Researcher: Which surface of the target, a flavin reductase from Micromonospora, does this nanobody cover?

Modeller: A mostly helical patch of aromatic and aliphatic side chains, with an aspartate on a connecting loop. Every structure and binding effect here is computed, and none is measured.

Researcher: The target sequence is: MTDGAERPGVRADEHAPTTPGWNCGSCGEEWPCATKRGRLLAEYGGDRAMLSVYLGSCLAAATEDLRTAPVMSLQDRFIGWIPRRR

The starting nanobody is: QVQLQESGGGLVQAGGSLRLSCAASGYTVSDLGVGWYRQAPGKEREFVAAIWRDGRTLYADSVKGRFTISRDNAKNTVYLQMNSLKPEDTAVYYCAAIIPPVSPERYWGQGTQVTVSS

Predicted starting complex, target first:
Amino acid sequence: MTDGAERPGVRADEHAPTTPGWNCGSCGEEWPCATKRGRLLAEYGGDRAMLSVYLGSCLAAATEDLRTAPVMSLQDRFIGWIPRRR
Amino acid sequence: QVQLQESGGGLVQAGGSLRLSCAASGYTVSDLGVGWYRQAPGKEREFVAAIWRDGRTLYADSVKGRFTISRDNAKNTVYLQMNSLKPEDTAVYYCAAIIPPVSPERYWGQGTQVTVSS
């Protein structure tokens, strides 16, 4: 039985956001999903500044797309989860 | 693909000023997050300053008050104005861009040397 778990040509494990809804394209949860959060921390390491720039840029776009969401809620969702110093 | 070209580096005496440019091609710079980094000999590359898509800025503590990042959309270029330069600012300066939201991959320029003599 061939399993097609990895659908060819689809970013099945990229966990990129869909727009304008901003859900994860891989798992369907609100982006950034738990998997993406872990990957971002691994990819950026101690470079919290540019991680904040990346997510802050996404937040700016999400604010335009999700106009009914409170800005503070979006800020917490996109930026507030980033582990600070510890 | 986005391509970045730094310019404006050089030799300057302590207390002097330089303005670095990061010219982008292949993308509109207002769609990018852009950061400046620097790497001195024997040290790891460190963050200097960044500008978000919406124009907000962020600075490393070591450069706050002395460096200013800005963007000129008409020229598709990001600038780093460096004032009150110190010998400790000597490094190769790199700009990097990110293209949110699809991928967090950073695209790097080639670097420009800044040398601050005492």
């Amino acid at each position: 039985m061939t399993d097609g778990a990895e659908r060819p040509g689809v970013r099945a494990d990229e966990h990129a956001p869909t727009t304008p809804g901003w859900n994860c394209g891989s798992c369907g949860e609100e982006w950034p999903c738990a998997t993406k959060r872990g990957r971002l921390l691994a990819e950026y390491g101690g470079d919290r500044a540019m991680l904040s720039v990346y997510l802050g840029s996404c937040l700016a776009a999400a604010t335009e797309d999700l106009r009914t969401a409170p800005v503070m809620s979006l800020q917490d969702r996109f930026i507030g989860w980033i582990p600070r110093r510890r | 693909q986005v391509q970045l070209q730094e310019s404006g580096g050089g030799l300057v005496q302590a207390g002097g000023s330089l303005r670095l440019s990061c010219a982008a091609s292949g993308y509109t710079v207002s769609d990018l997050g852009v950061g400046w980094y620097r790497q001195a000999p024997g040290k790891e590359r460190e963050f200097v300053a960044a500008i978000w898509r919406d124009g907000r800025t962020l600075y490393a503590d070591s450069v706050k008050g002395r460096f200013t990042i800005s963007r000129d959309n008409a020229k598709n270029t990001v600038y780093l104005q460096m004032n009150s330069l110190k010998p400790e600012d000597t490094a190769v300066y790199y700009c990097a861009a990110i293209i949110p939201p699809v991928s967090p991959e950073r695209y790097w320029g080639q670097g420009t040397q800044v040398t601050v003599s005492s």

Numbering runs sequentially along each chain, without an antibody scheme. What touches what?

Modeller: In the binder's framework, Y37 hydrogen-bonds to target D47, and F47 rests on target A49 and M50. In CDR2, W52 covers target S52, V53 and G56, while L58 meets A49. In CDR3, I98, P100, P101 and P104 gather around target Y54, and R106 forms a salt bridge with D47.

Researcher: Does binding get worse or better with I to V at position 51 and R to K at position 56?

Modeller: Most likely neither, by the prediction. Both CDR2 residues only graze the target, I51 at V53 and R56 at G56, and their replacements make no lasting contact. Conservative changes at the margin seem to matter little. The starting design stays.

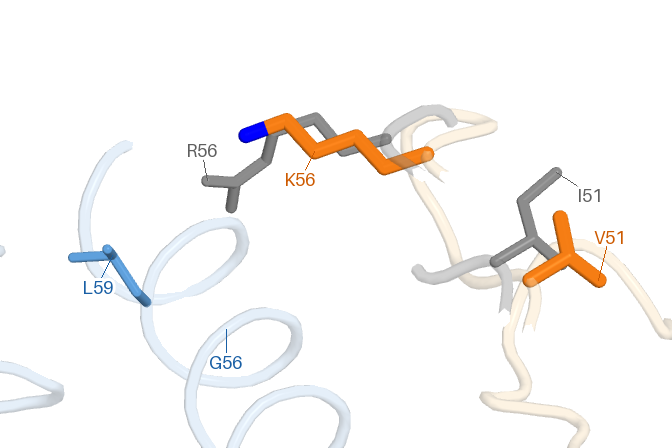
I to V at position 51 and R to K at position 56 near target G56 and L59, with old side chains gray, new ones orange and target residues blue. Only one of the repeated predictions is pictured each time, with dashes for its possible hydrogen bonds; the text goes by what most predictions agree on, which may be fewer bonds.

Researcher: Would G to A at position 33 with R to V at position 53 bind better or worse than the best design so far?

Modeller: Better, the model predicts, and both are carried forward. In CDR1, A33 brushes target V53 just as glycine does. In CDR2, the arginine's faint touch on target S57 disappears, and binder W52 and I98 lose some packing. The contacts don't explain the gain, and neither mutation can take sole credit.

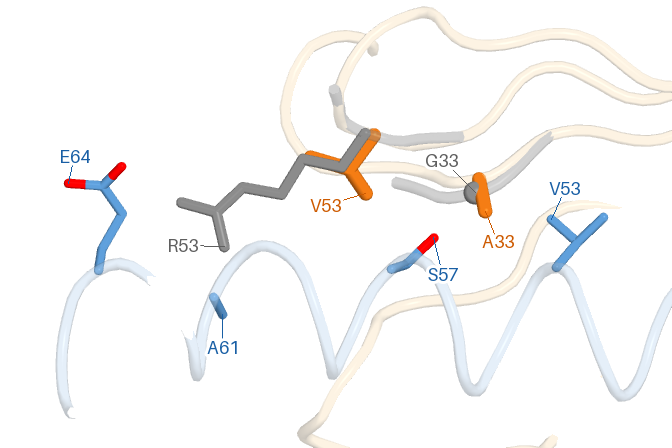
G to A at position 33 and R to V at position 53, with target V53, S57, A61 and E64.

Researcher: Are R to Y at position 56 and L to D at position 58 tolerated without loss of affinity?

Modeller: No, predicted affinity drops. Neither new CDR2 residue holds a contact, so L58's packing on target A49 is gone, and binder F47 leaves target M50. A charged aspartate is probably a poor substitute for leucine on this nonpolar spot.

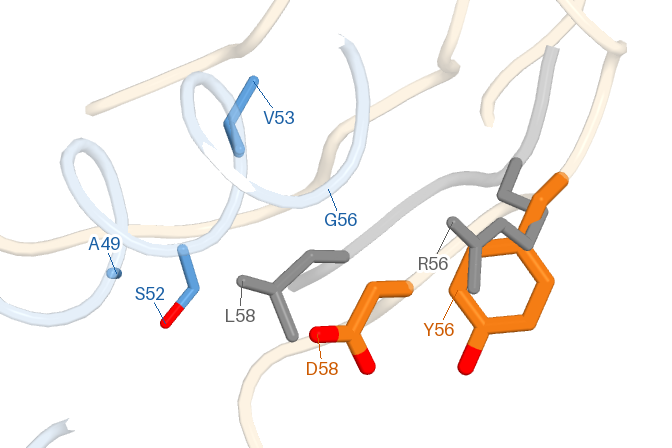
L to D at position 58 and R to Y at position 56, with target A49, S52, V53 and G56.

Researcher: Is binding worse or better with S to Y at position 103 and P to K at position 104?

Modeller: Most likely far worse, as the model finds no reliable binding arrangement. In the best design so far, CDR3's S103 skims target Y54, and P104 nestles among L40, Y44 and Y54. Charge in that hydrophobic site, or a large ring next door, could be responsible.

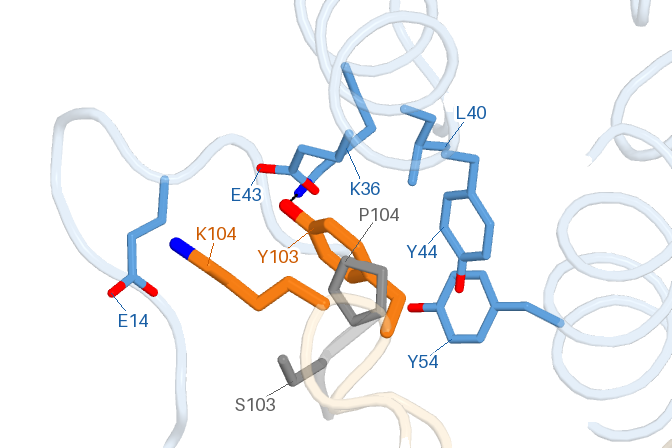
P to K at position 104 and S to Y at position 103, with target L40, Y44 and Y54.

Researcher: How would R to K at position 56 with L to Y at position 58 compare with the best design so far?

Modeller: Predicted binding is much worse, with no trustworthy placement on the target. K56 appears in an earlier neutral mutant, so suspicion falls on Y58, whose ring may not fit where leucine meets target A49.

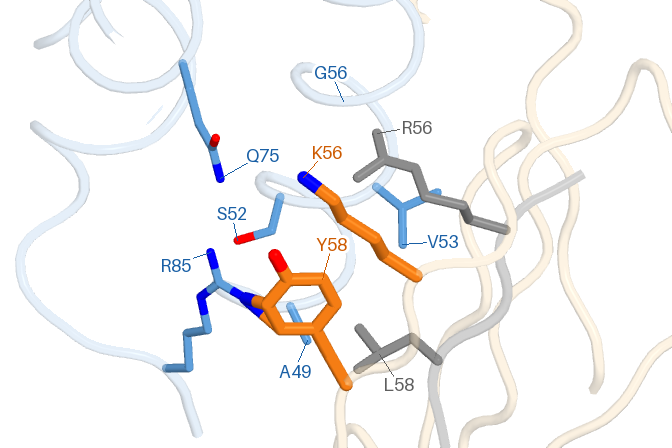
L to Y at position 58 and R to K at position 56, with target A49, S52, V53 and G56.

Researcher: Does affinity survive G to S at position 35 and I to T at position 51?

Modeller: No, a large loss is predicted, and the docking becomes uncertain. G35 in CDR1 lies just against target M50, while I51 has no stable contact. Serine may bring a hydroxyl too near the methionine, or threonine may unsettle the nanobody's own packing.

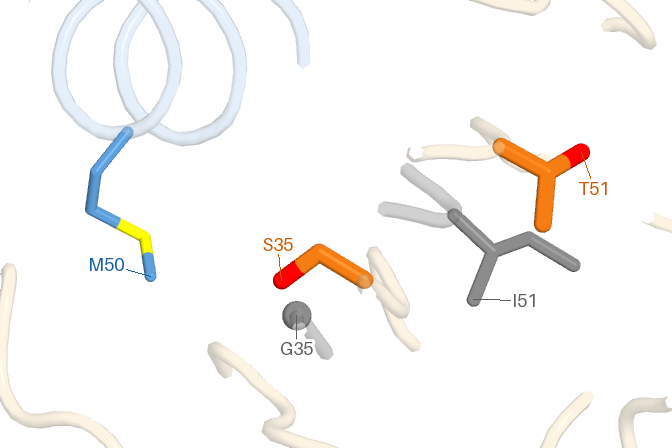
G to S at position 35 and I to T at position 51, with target M50.

Researcher: Worse or better with A to Y at position 50 and P to V at position 104?

Modeller: Worse, the prediction suggests. In CDR2, Y50 presses on target M50 and V53, which alanine hardly reaches. V104 trades target Y54 for R39 and E43, keeping L40 and Y44, and binder R106 gains a salt bridge to E43. These added contacts don't account for the decline, though the tyrosine may crowd the interface.

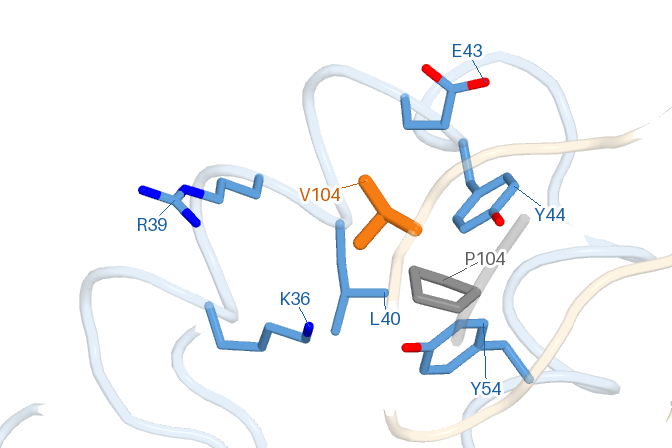
P to V at position 104, with target R39, L40, E43, Y44 and Y54.

Researcher: Would P to G at position 100 with R to K at position 106 beat the best design so far?

Modeller: It is predicted to be far worse, with no dependable complex. P100 normally lies on target Y54 and S57, while R106 leans on Y44 and pairs with D47. Lysine keeps the charge, whereas glycine removes a packing ring and loosens CDR3, making it the likelier cause.

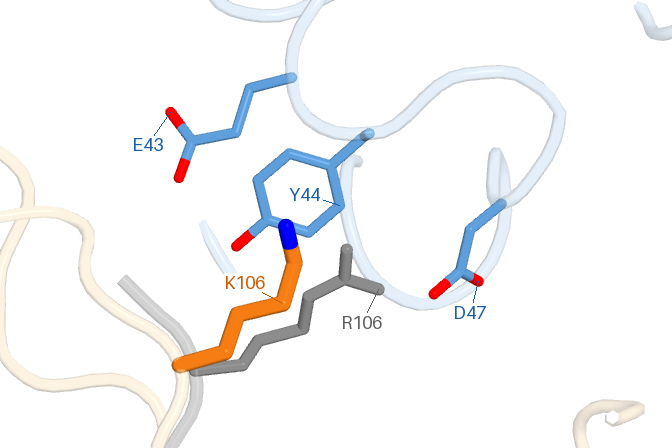
R to K at position 106, overlaid on the earlier design's pose, with target E43, Y44 and D47.

Researcher: Are W to F at position 52 and I to F at position 98 tolerated?

Modeller: No, computed affinity falls. F52 keeps tryptophan's contact with target V53 and adds G56. F98 keeps target M50 and Y54 but exchanges Y44 for V53. A flat ring may suit that cluster less than isoleucine does, though this pair cannot separate the effects.

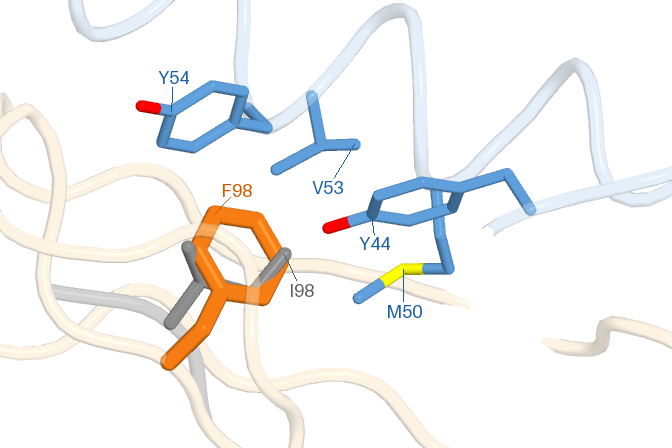
I to F at position 98, with target Y44, M50, V53 and Y54.

Researcher: Does binding get worse or better with G to V at position 35 and D to M at position 54?

Modeller: Most likely worse, in the model. V35 packs against target V53, and M54 in CDR2 reaches target A60, where aspartate holds nothing. But binder F47 loses target M50 and binder L58 loses A49, suggesting that added bulk shifts the nanobody off its seat.

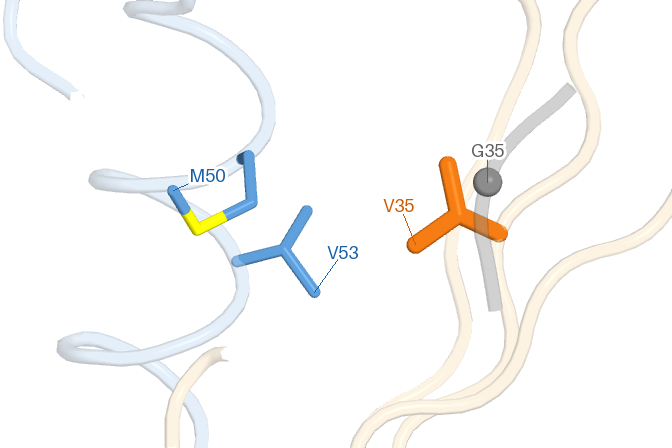
G to V at position 35, with target M50 and V53.

Researcher: Would V to M at position 34 with I to W at position 98 be better or worse than the best design so far?

Modeller: Far worse by prediction, with no convincing bound structure. V34 in CDR1 scarcely meets target M50, but I98 sits among Y44, M50 and Y54. Both mutants with an aromatic at 98 fare poorly, hinting at limited room, though each has another mutation.

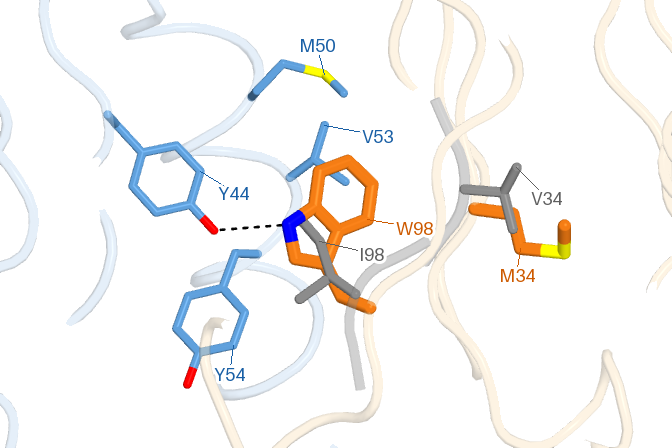
I to W at position 98 and V to M at position 34, with target Y44, M50, V53 and Y54.

Researcher: Is G to H at position 35 tolerated on its own?

Modeller: No, predicted affinity falls sharply, and the model cannot place the nanobody with confidence. Here the effect belongs to one position. Glycine's light touch on target M50 probably marks a close approach with no space for a ring.

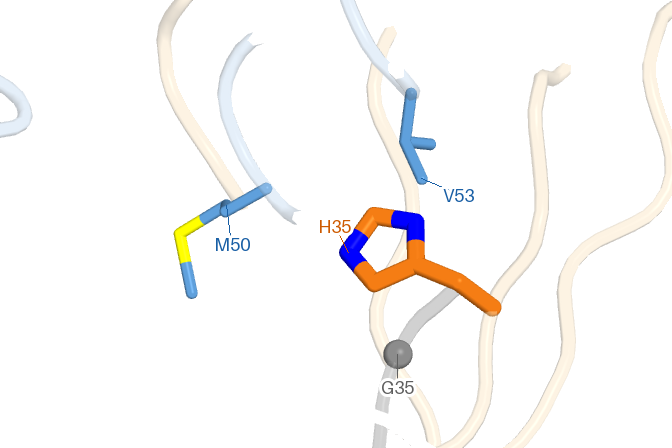
G to H at position 35, with target M50 and V53.

Researcher: Is binding worse or better with G to Y at position 35 and R to Q at position 56?

Modeller: Most likely much worse, since no settled complex is predicted. Glutamine replaces an arginine that only skirts target G56. Tyrosine beside target M50 is the stronger suspect, given the result with histidine.

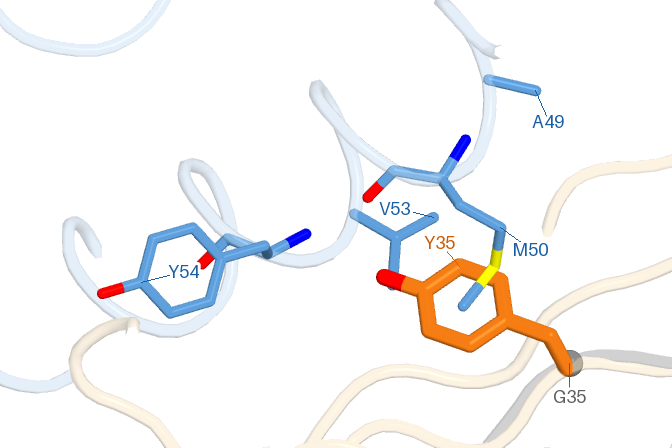
G to Y at position 35, overlaid on the earlier design's pose, with target A49, M50, V53 and Y54.

Researcher: Where would R to K at position 56 with P to I at position 104 stand against the best design so far?

Modeller: About level in predicted binding, so neither is kept. K56 stays clear of the target. I104 gives up proline's packing on target Y44 and Y54 for K36, R39 and E43, retaining L40 and the backbone hydrogen bond to Y44. The site seems to accept a branched hydrophobic residue.

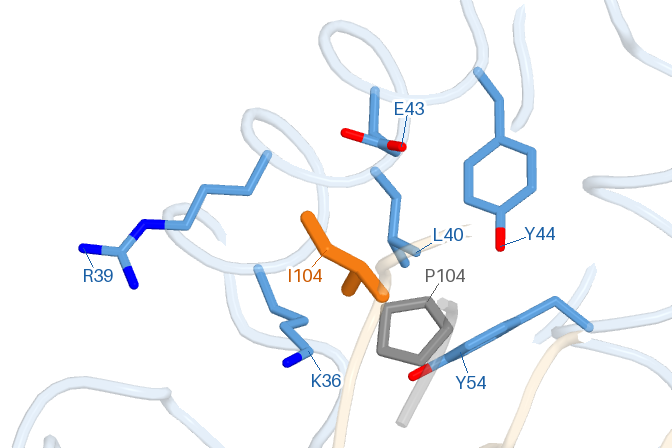
P to I at position 104, with target K36, R39, L40, E43, Y44 and Y54.

Researcher: Does affinity hold with G to R at position 35 and L to Q at position 58?

Modeller: No, the expected loss is large, and no binding mode is credible. A long, charged chain replaces the glycine beside target M50, and a polar amide replaces the leucine on target A49. Either could plausibly disrupt this nonpolar patch.

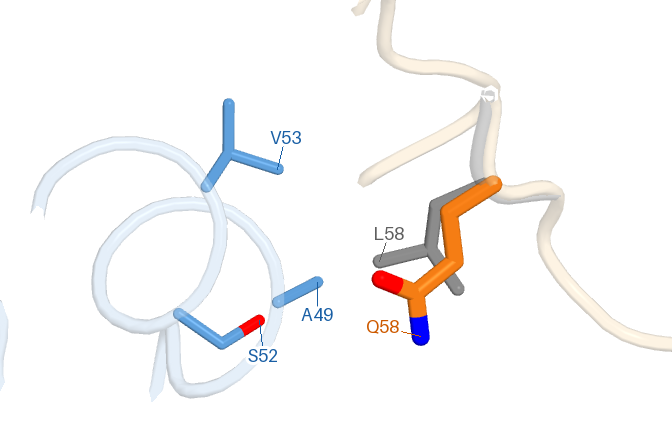
L to Q at position 58, overlaid on the earlier design's pose, with target A49, S52 and V53.

Researcher: Worse or better with P to V at position 104 and R to K at position 106?

Modeller: Better, according to the prediction, and both are carried forward. V104 lies along target K36, R39, L40 and E43, keeping the backbone hydrogen bond to Y44. K106 preserves arginine's contacts with target Y44 and D47. Binder P101 gains target W31 and a backbone hydrogen bond to K36, so CDR3 may be better seated. Each mutation also appears in a poorer mutant, so the partner mutation seems to matter.

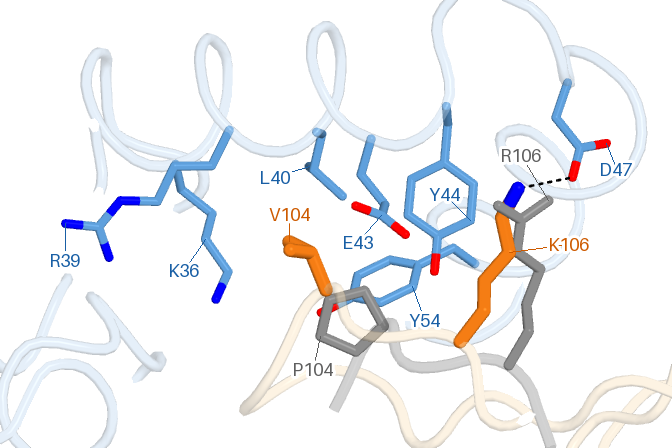
P to V at position 104 and R to K at position 106, with target K36, R39, L40, E43, Y44 and D47.

Researcher: Would P to Y at position 100 with V to I at position 104 do better or worse than the best design so far?

Modeller: Far worse, the model indicates, and the complex is unresolved. Isoleucine at 104 is accommodated in an earlier mutant, which points toward losing P100 from target Y54. With glycine there also faring badly, proline's rigid shape may be what matters.

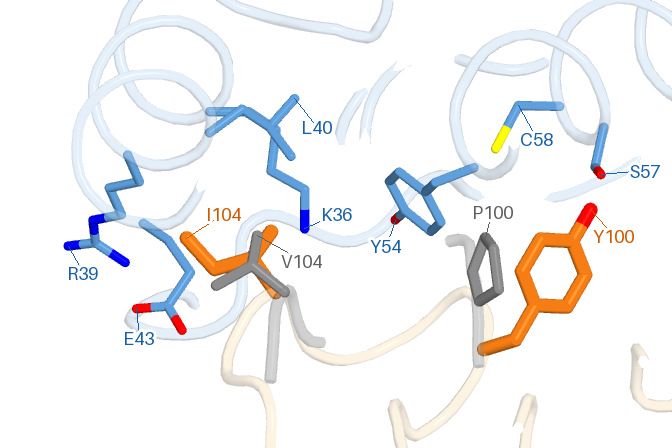
V to I at position 104 and P to Y at position 100, with target L40, Y54, S57 and C58.

Researcher: Are S to R at position 103 and V to A at position 104 tolerated?

Modeller: No, modelled affinity declines. R103 loses the backbone hydrogen bond that serine now makes to target Y54. A104 touches Y54 and keeps its bond to Y44, but no longer covers K36, R39, L40 and E43, probably because it is too short. Binder P101 also lets go of target W31 and K36.

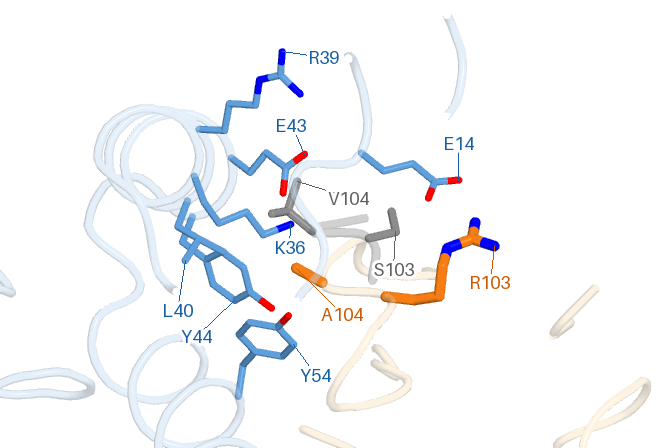
V to A at position 104 and S to R at position 103, with target K36, R39, L40, E43 and Y54.

Researcher: Does binding get worse or better with just W to F at position 52?

Modeller: Most likely better, as predicted, and it is kept. Phenylalanine covers target V53 and G56 just as tryptophan does. The smaller ring may let CDR2 settle closer: binder V53 now packs on target S57 and forms a backbone hydrogen bond with it, and binder D54 reaches A60. This casts suspicion on F98 in the earlier pair, although the background differs.

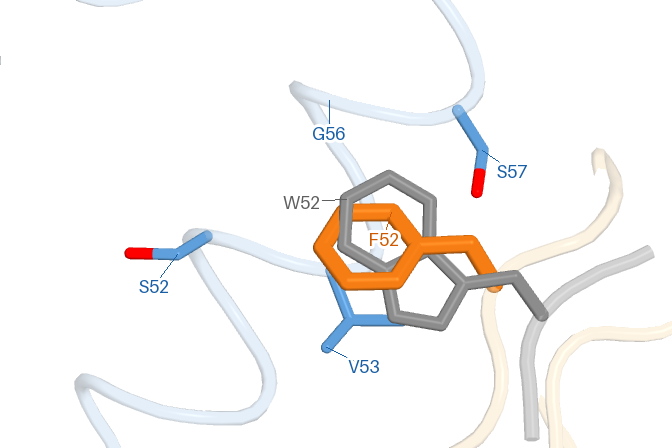
W to F at position 52, with target S52, V53, G56 and S57.

Researcher: Which design is best overall?

Modeller: That mutant, which carries A33, F52, V53, V104 and K106. It is predicted to bind far better than the start, with a confidently modelled interface. Its sequence is: QVQLQESGGGLVQAGGSLRLSCAASGYTVSDLAVGWYRQAPGKEREFVAAIFVDGRTLYADSVKGRFTISRDNAKNTVYLQMNSLKPEDTAVYYCAAIIPPVSVEKYWGQGTQVTVSS

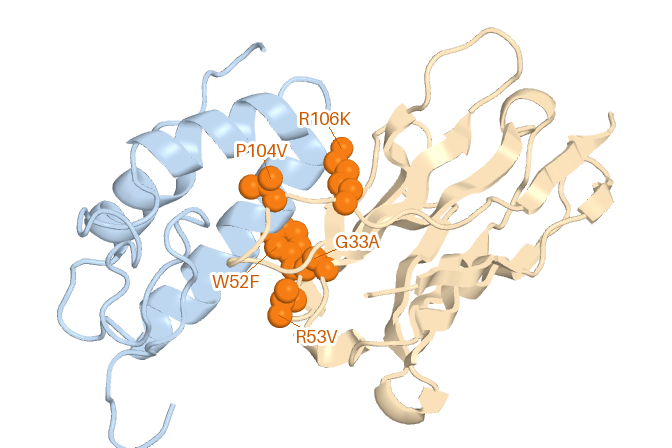
The whole final complex, with the target pale blue, the binder pale orange and side chains that differ from the start as orange spheres.

Researcher: So what does this target want from a binder?

Modeller: The predictions favor compact hydrophobic side chains against its helices. In CDR3, that means I98 among target Y44, M50 and Y54, prolines at 100 and 101 by Y54, and valine at 104 against L40 and its neighbors. A small serine at 103 and a positive charge at 106, facing target D47, complete the loop's grip.

In CDR2, they favor phenylalanine at 52 over target V53 and G56, and leucine at 58 on A49. Framework Y37 and F47, never varied here, cover target D47, A49 and M50. Binder A33 and V53 are supported only as a pair, as are V104 and K106.

They argue for keeping glycine at 35 and, less firmly because those mutations come in pairs, for avoiding aromatics at 50 and 98, polar or bulky replacements at 58, loss of P100, large residues at 103, and lysine or alanine at 104. Extra contacts alone are no guarantee of better predicted binding on this closely fitted surface.